# Mutating a minibinder against an Azotobacter vinelandii methyltransferase

The target is a SAM-dependent methyltransferase from Azotobacter vinelandii.

Target sequence: MRERKAKREKTGTPASTAGVRRWTIALVFAARPTRLGQGAMNQGTMDMDTDFLDAHRRHWEDAELLYETARWANADHLYGIAAECGLKRLMLAFGMPVKNGEPDHRDRRHVDEIWARYEAYRSGHASGARYTLATNVFTDWKAAQRYSHRRHFDQDRDRVQAHRAGADGVRGLIGQAEREGLL

Starting binder sequence: NKEARRIKKQMIDQLEAQIEVAENSPNVNYKARVKGFEKILKELKKAKLDLKEAKELAKDLKEALDEIAKAN

A model of the two together, with the target as the first chain:
């Protein structure tokens, strides 16, 4: 038990972060591999009304057409959707439950908010170590921006390019999942 | 500082997602991690972090999740 230093006026003590580090280390050390753990295969349920893989591909393809013709606003929107669909397809491969053709409401997030759910499904799957993603570049992407005037995209092409790179990263993971038979 | 608080919130959101997904996981090894995630979350909620500390803990958490995935 850490001794409570009475009336400490300071914030951000080393003891606070030490606790987080200690339990994080303990979690990793307790995670011993077992032969039975590999039995959790990628047997996701087929979605009869939704096809995230096709949606990922077609939105990526359309975003690229828009990008190459300088239609920045709609390209940006479709890059976000392409990434979102790709992540949801990977989440299915990693065991995301589906009921009545739909993911649980907690997994029905747009790309700006789905990252934590993806990482959780990836972390719980035997293949997940090979499917890490970079920092979420879509935190500034919002579905409602499809109503915004085009000038906000024309004047911020670096942002569109970052979203394109993020969607391409997800596309790379989808390609890897296909090669490894997870789809 | 605003960025440190944002990173801390992101870590909290991540751990809450881990707990929810792990509780319902068919992978018994992952399901067994729930208590570990809960302990980290409890300590994290109490911690006051500057920016450097927040970035370091976020890196540590991501690395831990990668190691857990290898073990599942």
């Amino acid at each position: 038990m850490r001794e409570r230093k009475a009336k400490r006026e300071k914030t951000g003590t080393p003891a606070s972060t030490a606790g987080v580090r200690r339990w994080t280390i303990a979690l990793v050390f307790a995670a011993r591999p077992t032969r039975l753990g590999q039995g959790a295969m990628n047997q996701g349920t087929m979605d009869m009304d939704t096809d995230f893989l096709d949606a990922h591909r077609r939105h990526w393809e359309d975003a690229e057409l828009l990008y190459e013709t300088a239609r920045w606003a709609n390209a940006d929107h479709l890059y976000g959707i392409a990434a979102e669909c790709g992540l949801k397809r990977l989440m299915l491969a990693f065991g995301m439950p589906v009921k009545n053709g739909e993911p649980d409401h907690r997994d029905r997030r747009h790309v700006d908010e789905i990252w934590a759910r993806y990482e959780a499904y990836r972390s719980g799957h035997a293949s997940g170590a090979r499917y890490t993603l970079a920092t979420n570049v879509f935190t500034d992407w919002k579905a409602a921006q499809r109503y915004s005037h085009r000038r906000h995209f024309d004047q911020d092409r670096d942002r569109v390019q970052a979203h394109r790179a993020g969607a391409d990263g997800v596309r790379g993971l989808i390609g890897q999942a296909e090669r490894e038979g997870l789809l | 500082n605003k960025e440190a608080r944002r990173i801390k919130k992101q870590m909290i959101d991540q751990l809450e997602a881990q707990i929810e997904v792990a509780e319902n996981s068919p992978n018994v090894n992952y399901k067994a991690r729930v208590k570990g995630f809960e302990k980290i979350l409890k300590e994290l909620k109490k911690a006051k972090l500057d920016l450097k500390e927040a970035k370091e803990l976020a890196k540590d958490l991501k690395e831990a999740l990668d190691e857990i995935a290898k073990a599942n």

All structures and binding effects described here are computed, and none is measured.

## Trial 1: D66W

Binder Asp66, on helix 3, forms a salt bridge with target Arg122 while lying near the like-charged target Glu119. Under D66W, the interface is predicted to become weaker than in the starting design.

The tryptophan only grazes target Ala129 and Thr132. It probably gives up a useful charge pairing without finding a place to bury its large ring. The starting design remains the current lead.

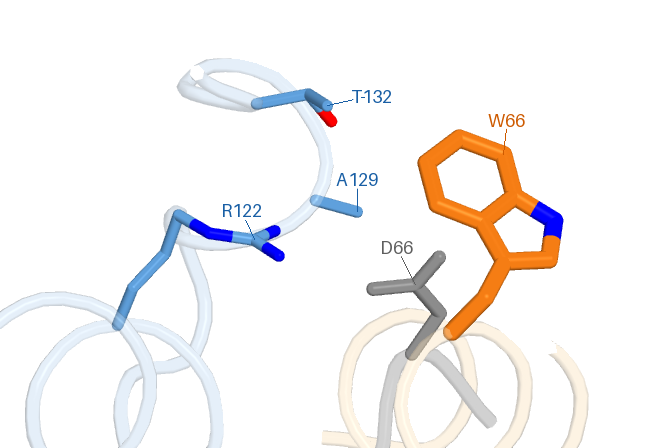
D66W beside target Arg122, Ala129 and Thr132, with the old side chain in gray, the new one in orange and target residues in blue. In every panel, a dashed line is a polar contact in that particular model; the text goes by what most predictions agree on, which may be fewer bonds.

## Trial 2: Y30R+I40L

On binder helix 2, Tyr30 hydrogen-bonds to the backbone of target Ala120 and rests against target Ser123 and Gly124. Binder Ile40 meets target Trp23, Thr24 and Leu27. Introduced together, Y30R+I40L is a neutral change for predicted binding.

The arginine finds no lasting partner, while the leucine keeps the isoleucine's contacts and adds target Val20. Both mutations may be harmless, or a gain may mask a loss. Neither is kept.

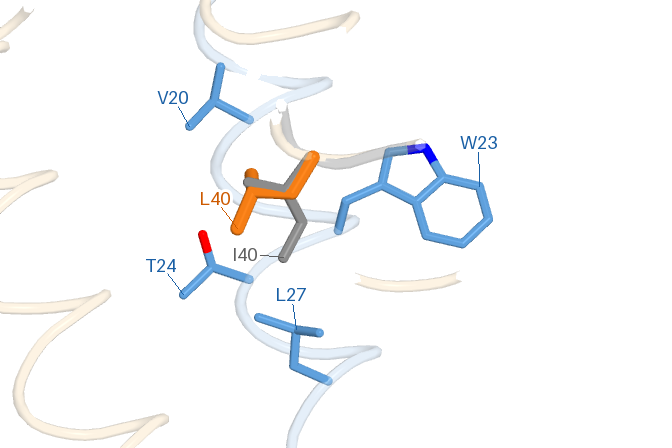
I40L with target Val20, Trp23, Thr24 and Leu27.

## Trial 3: F37Q

Binder Phe37, on helix 2, lies against target Leu27. F37Q leaves the binder's modelled hold looser than that of the current lead.

The glutamine makes no stable contact, and binder Arg33 also loses touch with target Leu27. A leucine side chain offers no hydrogen-bond partner, so it likely suits an aromatic ring better than a polar amide. Phenylalanine stays.

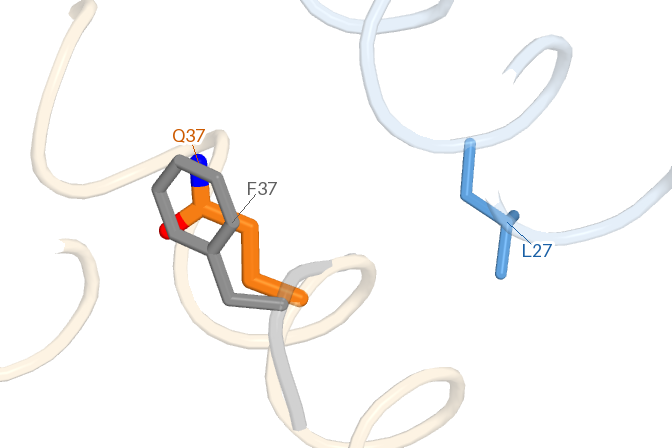
F37Q with target Leu27.

## Trial 4: N72T

Asn72, the binder's last residue, hydrogen-bonds to the backbone of target Ser123 and touches target Gly124. Under N72T, the interface is expected to become neither stronger nor weaker.

Threonine preserves these interactions and also reaches target His125. Either small polar side chain seems adequate here, and the current lead is unchanged.

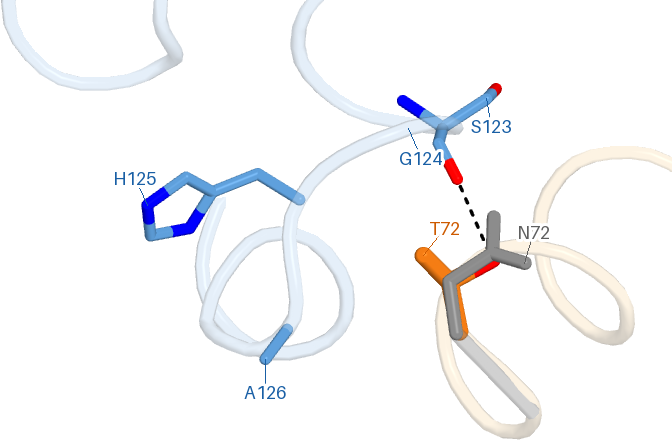
N72T with target Ser123, Gly124, His125 and Ala126.

## Trial 5: Q18E+A69E

Binder Gln18, on helix 1, touches target Ala120 and hydrogen-bonds to its backbone. Binder Ala69, on helix 3, nestles against target Ser123, Gly128 and Ala129. In this binder, Q18E+A69E is a major setback for predicted binding.

The variant cannot be placed reliably on the target, so its contacts are unknown. Glutamate lacks glutamine's hydrogen-bond donor, and it may also be too large and charged for the alanine's niche. Either mutation could be responsible, and both are dropped.

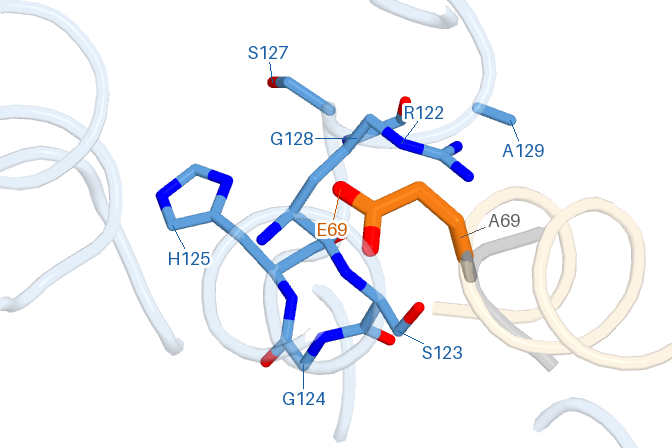
A69E laid onto the earlier design's pose, near target residues including Ser123, Gly128 and Ala129.

## Trial 6: E20R

Binder Glu20, on helix 1, forms salt bridges with target Arg106 and Arg117. E20R leaves the predicted hold far looser than the current lead's.

No trustworthy bound arrangement emerges. Reversing the charge would put an arginine beside the target's arginines, plausibly turning attraction into repulsion. Glutamate stays.

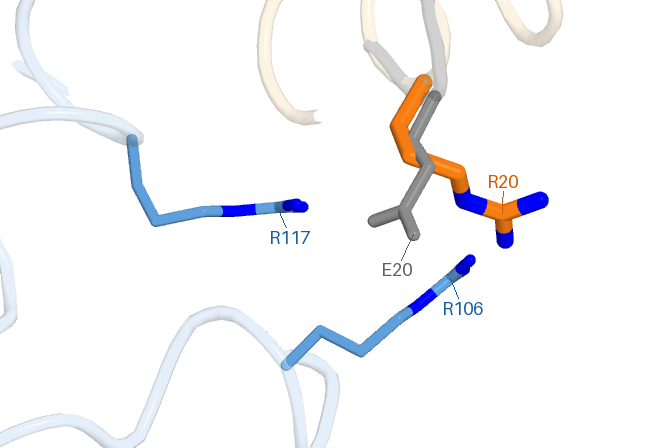
E20R laid onto the earlier design's pose, with target Arg106 and Arg117.

## Trial 7: N24S+E67Q

Binder Asn24, on helix 1, brushes target Arg106, and binder Glu67, on helix 3, leans on target Val28. Under N24S+E67Q, the computed interface stays about as strong as before.

The serine has no consistent contact, while the glutamine still meets target Val28. That contact probably relies on the carbon chain that glutamate and glutamine share. The pair is not carried forward.

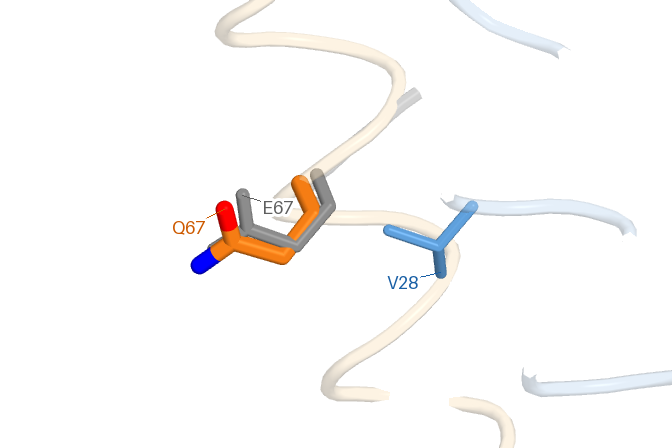
E67Q with target Val28.

## Trial 8: L65I

Binder Leu65, on helix 3, makes only glancing contact with target Ser123. Introduced into this binder, L65I is an improvement for predicted binding.

The isoleucine skims target Glu119, Arg122 and Ser123, contacts too light to explain the gain. Branching closer to the backbone might alter how the helix sits, but that is conjecture. The L65I variant becomes the current lead.

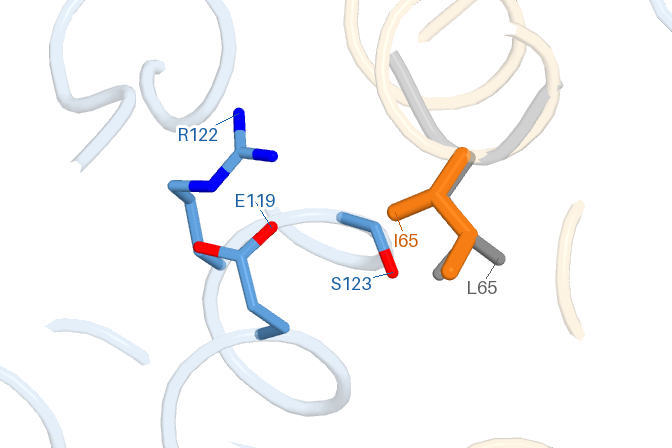
L65I with target Glu119, Arg122 and Ser123.

## Trial 9: D13L+I68T

Binder Asp13, on helix 1, just reaches target Ala116, and binder Ile68, on helix 3, contacts target Leu27. D13L+I68T leaves the modelled hold tighter than the current lead's.

The new leucine still only grazes target Ala116, whereas the threonine fits against target Leu27, Val28 and Ala31. Binder Arg6 and Gln10 now meet target Thr139, and binder Gln14 meets target Glu119. The smaller threonine may allow a closer fit, or removing the aspartate's charge may help helix 1 settle, but their effects cannot be separated. Both join L65I in the current lead.

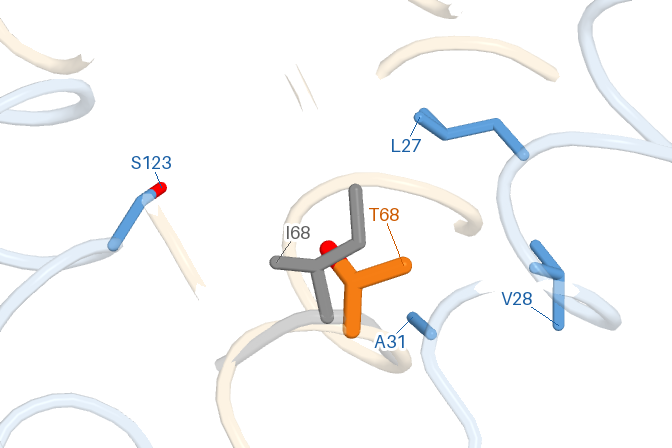
I68T with target Leu27, Val28, Ala31 and Ser123.

## Trial 10: Q14N

Binder Gln14, on helix 1, hydrogen-bonds to the backbone of target Ala116 and lies against that residue and target Glu119. Under Q14N, the interface is predicted to become much weaker.

Asparagine loses the hydrogen bond and scarcely reaches either residue. It carries the same amide on a chain one carbon shorter, which suggests that reach matters here. The mutation is discarded.

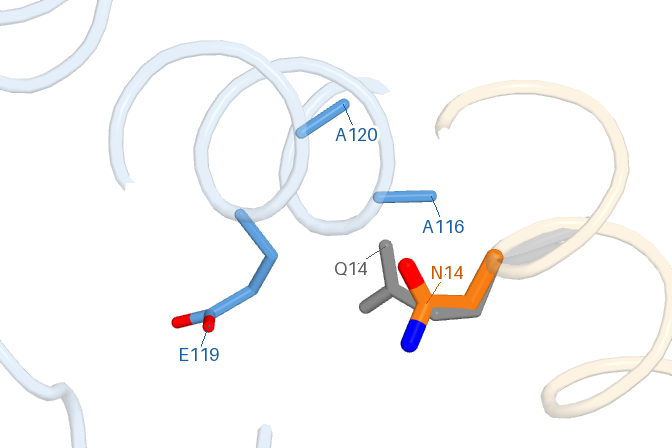
Q14N with target Ala116, Glu119 and Ala120.

## Trial 11: L57F+D66E

On binder helix 3, Leu57 contacts target Thr17, Val20 and Arg21, while binder Asp66 pairs with target Arg122 near target Glu119. Added to the current lead, L57F+D66E is neutral for computed binding.

The phenylalanine keeps target Thr17 and Val20 but loses Arg21. The glutamate retains the salt bridge and adds a hydrogen bond to target Thr132. Taken with D66W, this fits a preference for negative charge at binder position 66, although the paired mutations could offset each other. Neither is kept.

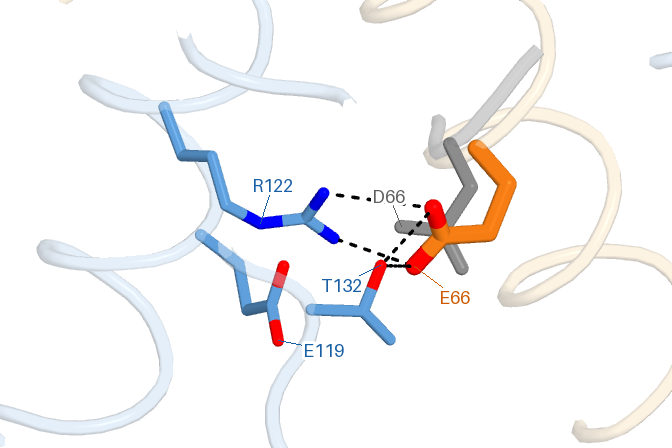
D66E with target Glu119, Arg122 and Thr132.

## Trial 12: K48D

Binder Lys48 sits in a loop with no persistent target contact. K48D leaves the predicted hold about as it was.

The aspartate finds no partner either. Unlike E20R, this charge reversal removes no salt bridge of its own with the target, which may be why it is tolerated. The current lead stands.

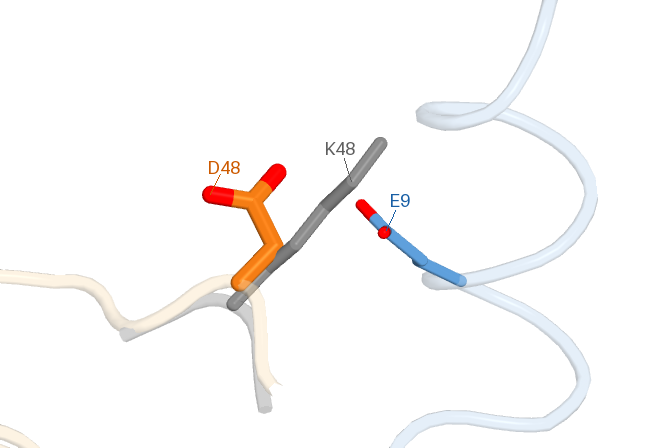
K48D with target Glu9.

## Trial 13: A47L+K62M

Binder Ala47, in a loop, touches target Ser16. Binder Lys62, on helix 3, hydrogen-bonds to the backbone of target Leu133 but lies near the like-charged target Arg122. Under A47L+K62M, the interface is expected to become weaker.

The binder shifts, with the leucine on target Ala15 and the methionine on target Glu119, and binder Glu20 loses its salt bridge to target Arg106. Added bulk or the lost hydrogen bond may outweigh any relief from repulsion. Neither mutation can be singled out, and both are dropped.

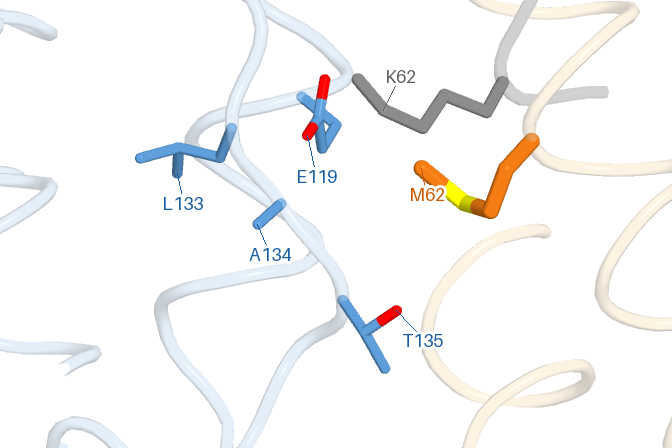
K62M with target Glu119, Leu133, Ala134 and Thr135.

## Trial 14: E56W

Binder Glu56, on helix 3, forms a salt bridge with target Arg21. Introduced into the current lead, E56W is a neutral change for predicted binding.

The tryptophan makes no lasting contact. Binder Asp60 also pairs with target Arg21 and now presses against it, which may make the glutamate dispensable. The mutation is not adopted.

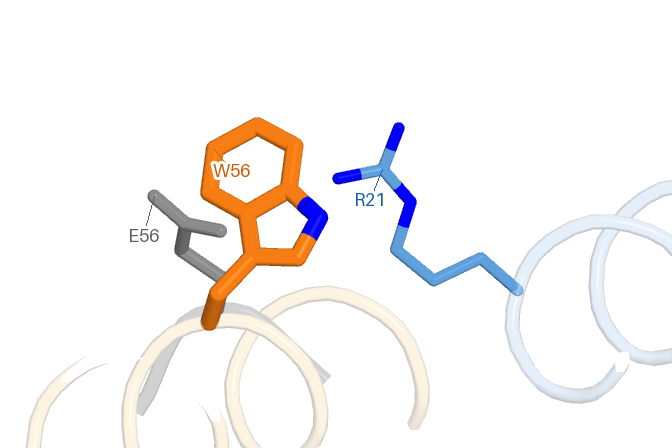
E56W with target Arg21.

## Trial 15: Q14I

Binder Gln14 lies against target Ala116 and Glu119, hydrogen-bonding to the alanine's backbone. Q14I leaves the computed hold looser than the current lead's.

Isoleucine keeps contact with target Ala116, but its side chain cannot hydrogen-bond. Both replacements at this position lose that bond, suggesting that it matters, and the retained packing may explain why isoleucine costs less than asparagine. Glutamine stays.

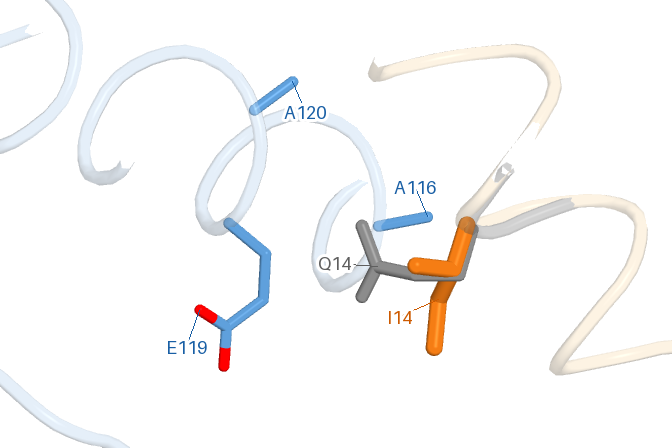
Q14I with target Ala116, Glu119 and Ala120.

## Trial 16: Y30D

In the current lead, binder Tyr30 covers target Ala120, Ser123 and Gly124 and hydrogen-bonds to the alanine's backbone. Under Y30D, the interface is predicted to become weaker.

The aspartate has no stable contact, the binder shifts, and binder Gln18 and Asn27 lose hydrogen bonds to target Ser123 and Gly124, respectively. Losing the ring may not be the whole cause, since Y30R+I40L is neutral. A short acidic side chain may be especially unsuitable, or I40L may compensate in that pair. Tyrosine stays.

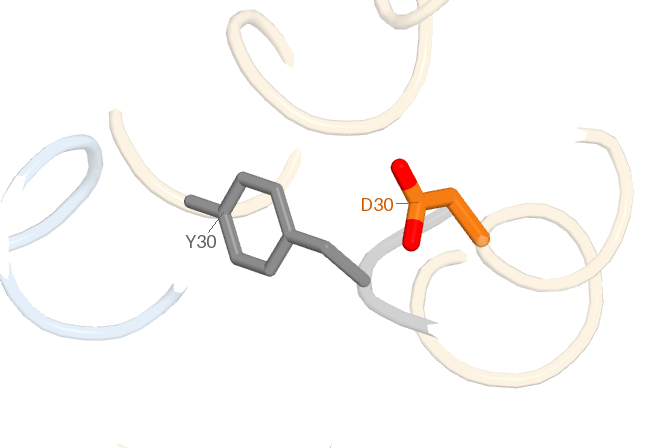
Y30D with the old binder laid onto the new pose and no target residue near enough to draw.

## Trial 17: V28Q

Binder Val28, on helix 2, has no regular contact with the target. Introduced into this binder, V28Q is neutral for modelled binding.

The glutamine only brushes target Leu36, so this position probably lies too far toward the rim to contribute much. The mutation is not kept.

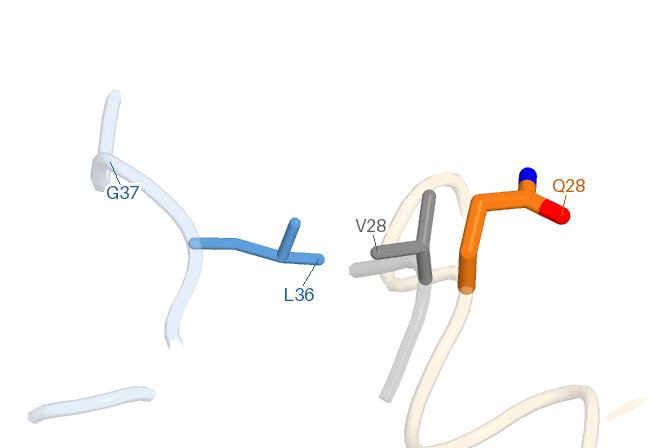
V28Q with target Leu36 and Gly37.

## The final design: D13L+L65I+I68T

The best design overall carries D13L+L65I+I68T. It is predicted to bind far better than the starting design, and its interface is modelled with confidence.

Final binder sequence: NKEARRIKKQMILQLEAQIEVAENSPNVNYKARVKGFEKILKELKKAKLDLKEAKELAKDLKEAIDETAKAN

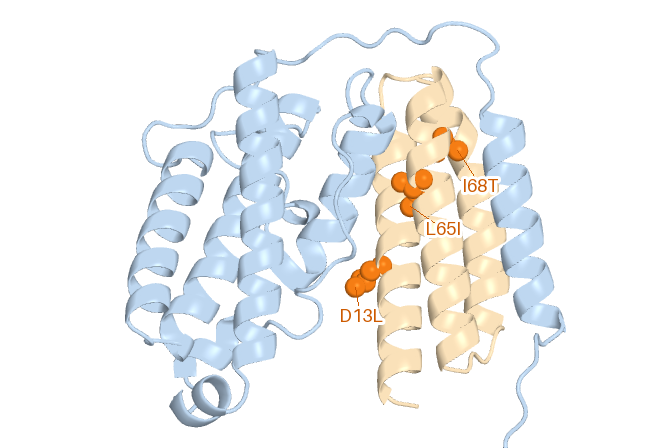
The whole final complex, with the target in pale blue, the binder in pale orange and the side chains changed by D13L+L65I+I68T as orange spheres.

## What this target wants from a binder

On binder helix 1, the predictions favor an acidic residue at position 20, facing target Arg106 and Arg117, and a glutamine at 14, long enough to hydrogen-bond to the backbone of target Ala116. On helix 2, they favor phenylalanine at 37 against target Leu27, an aliphatic residue at 40 against target Trp23, Thr24 and Leu27, and tyrosine over aspartate at 30.

On helix 3, they favor isoleucine at 65 and an acidic residue at 66 beside target Arg122. Threonine at 68, facing target Leu27, Val28 and Ala31, is supported only together with leucine at binder position 13.

The predictions argue against arginine at binder position 20, asparagine or isoleucine at 14, glutamine at 37 and tryptophan at 66. They also disfavor Q18E+A69E and A47L+K62M, each of which enlarges a contacting alanine and removes a hydrogen-bond donor. Binder positions 28, 48, 56 and 72 tolerate the substitutions tried, with no predicted gain.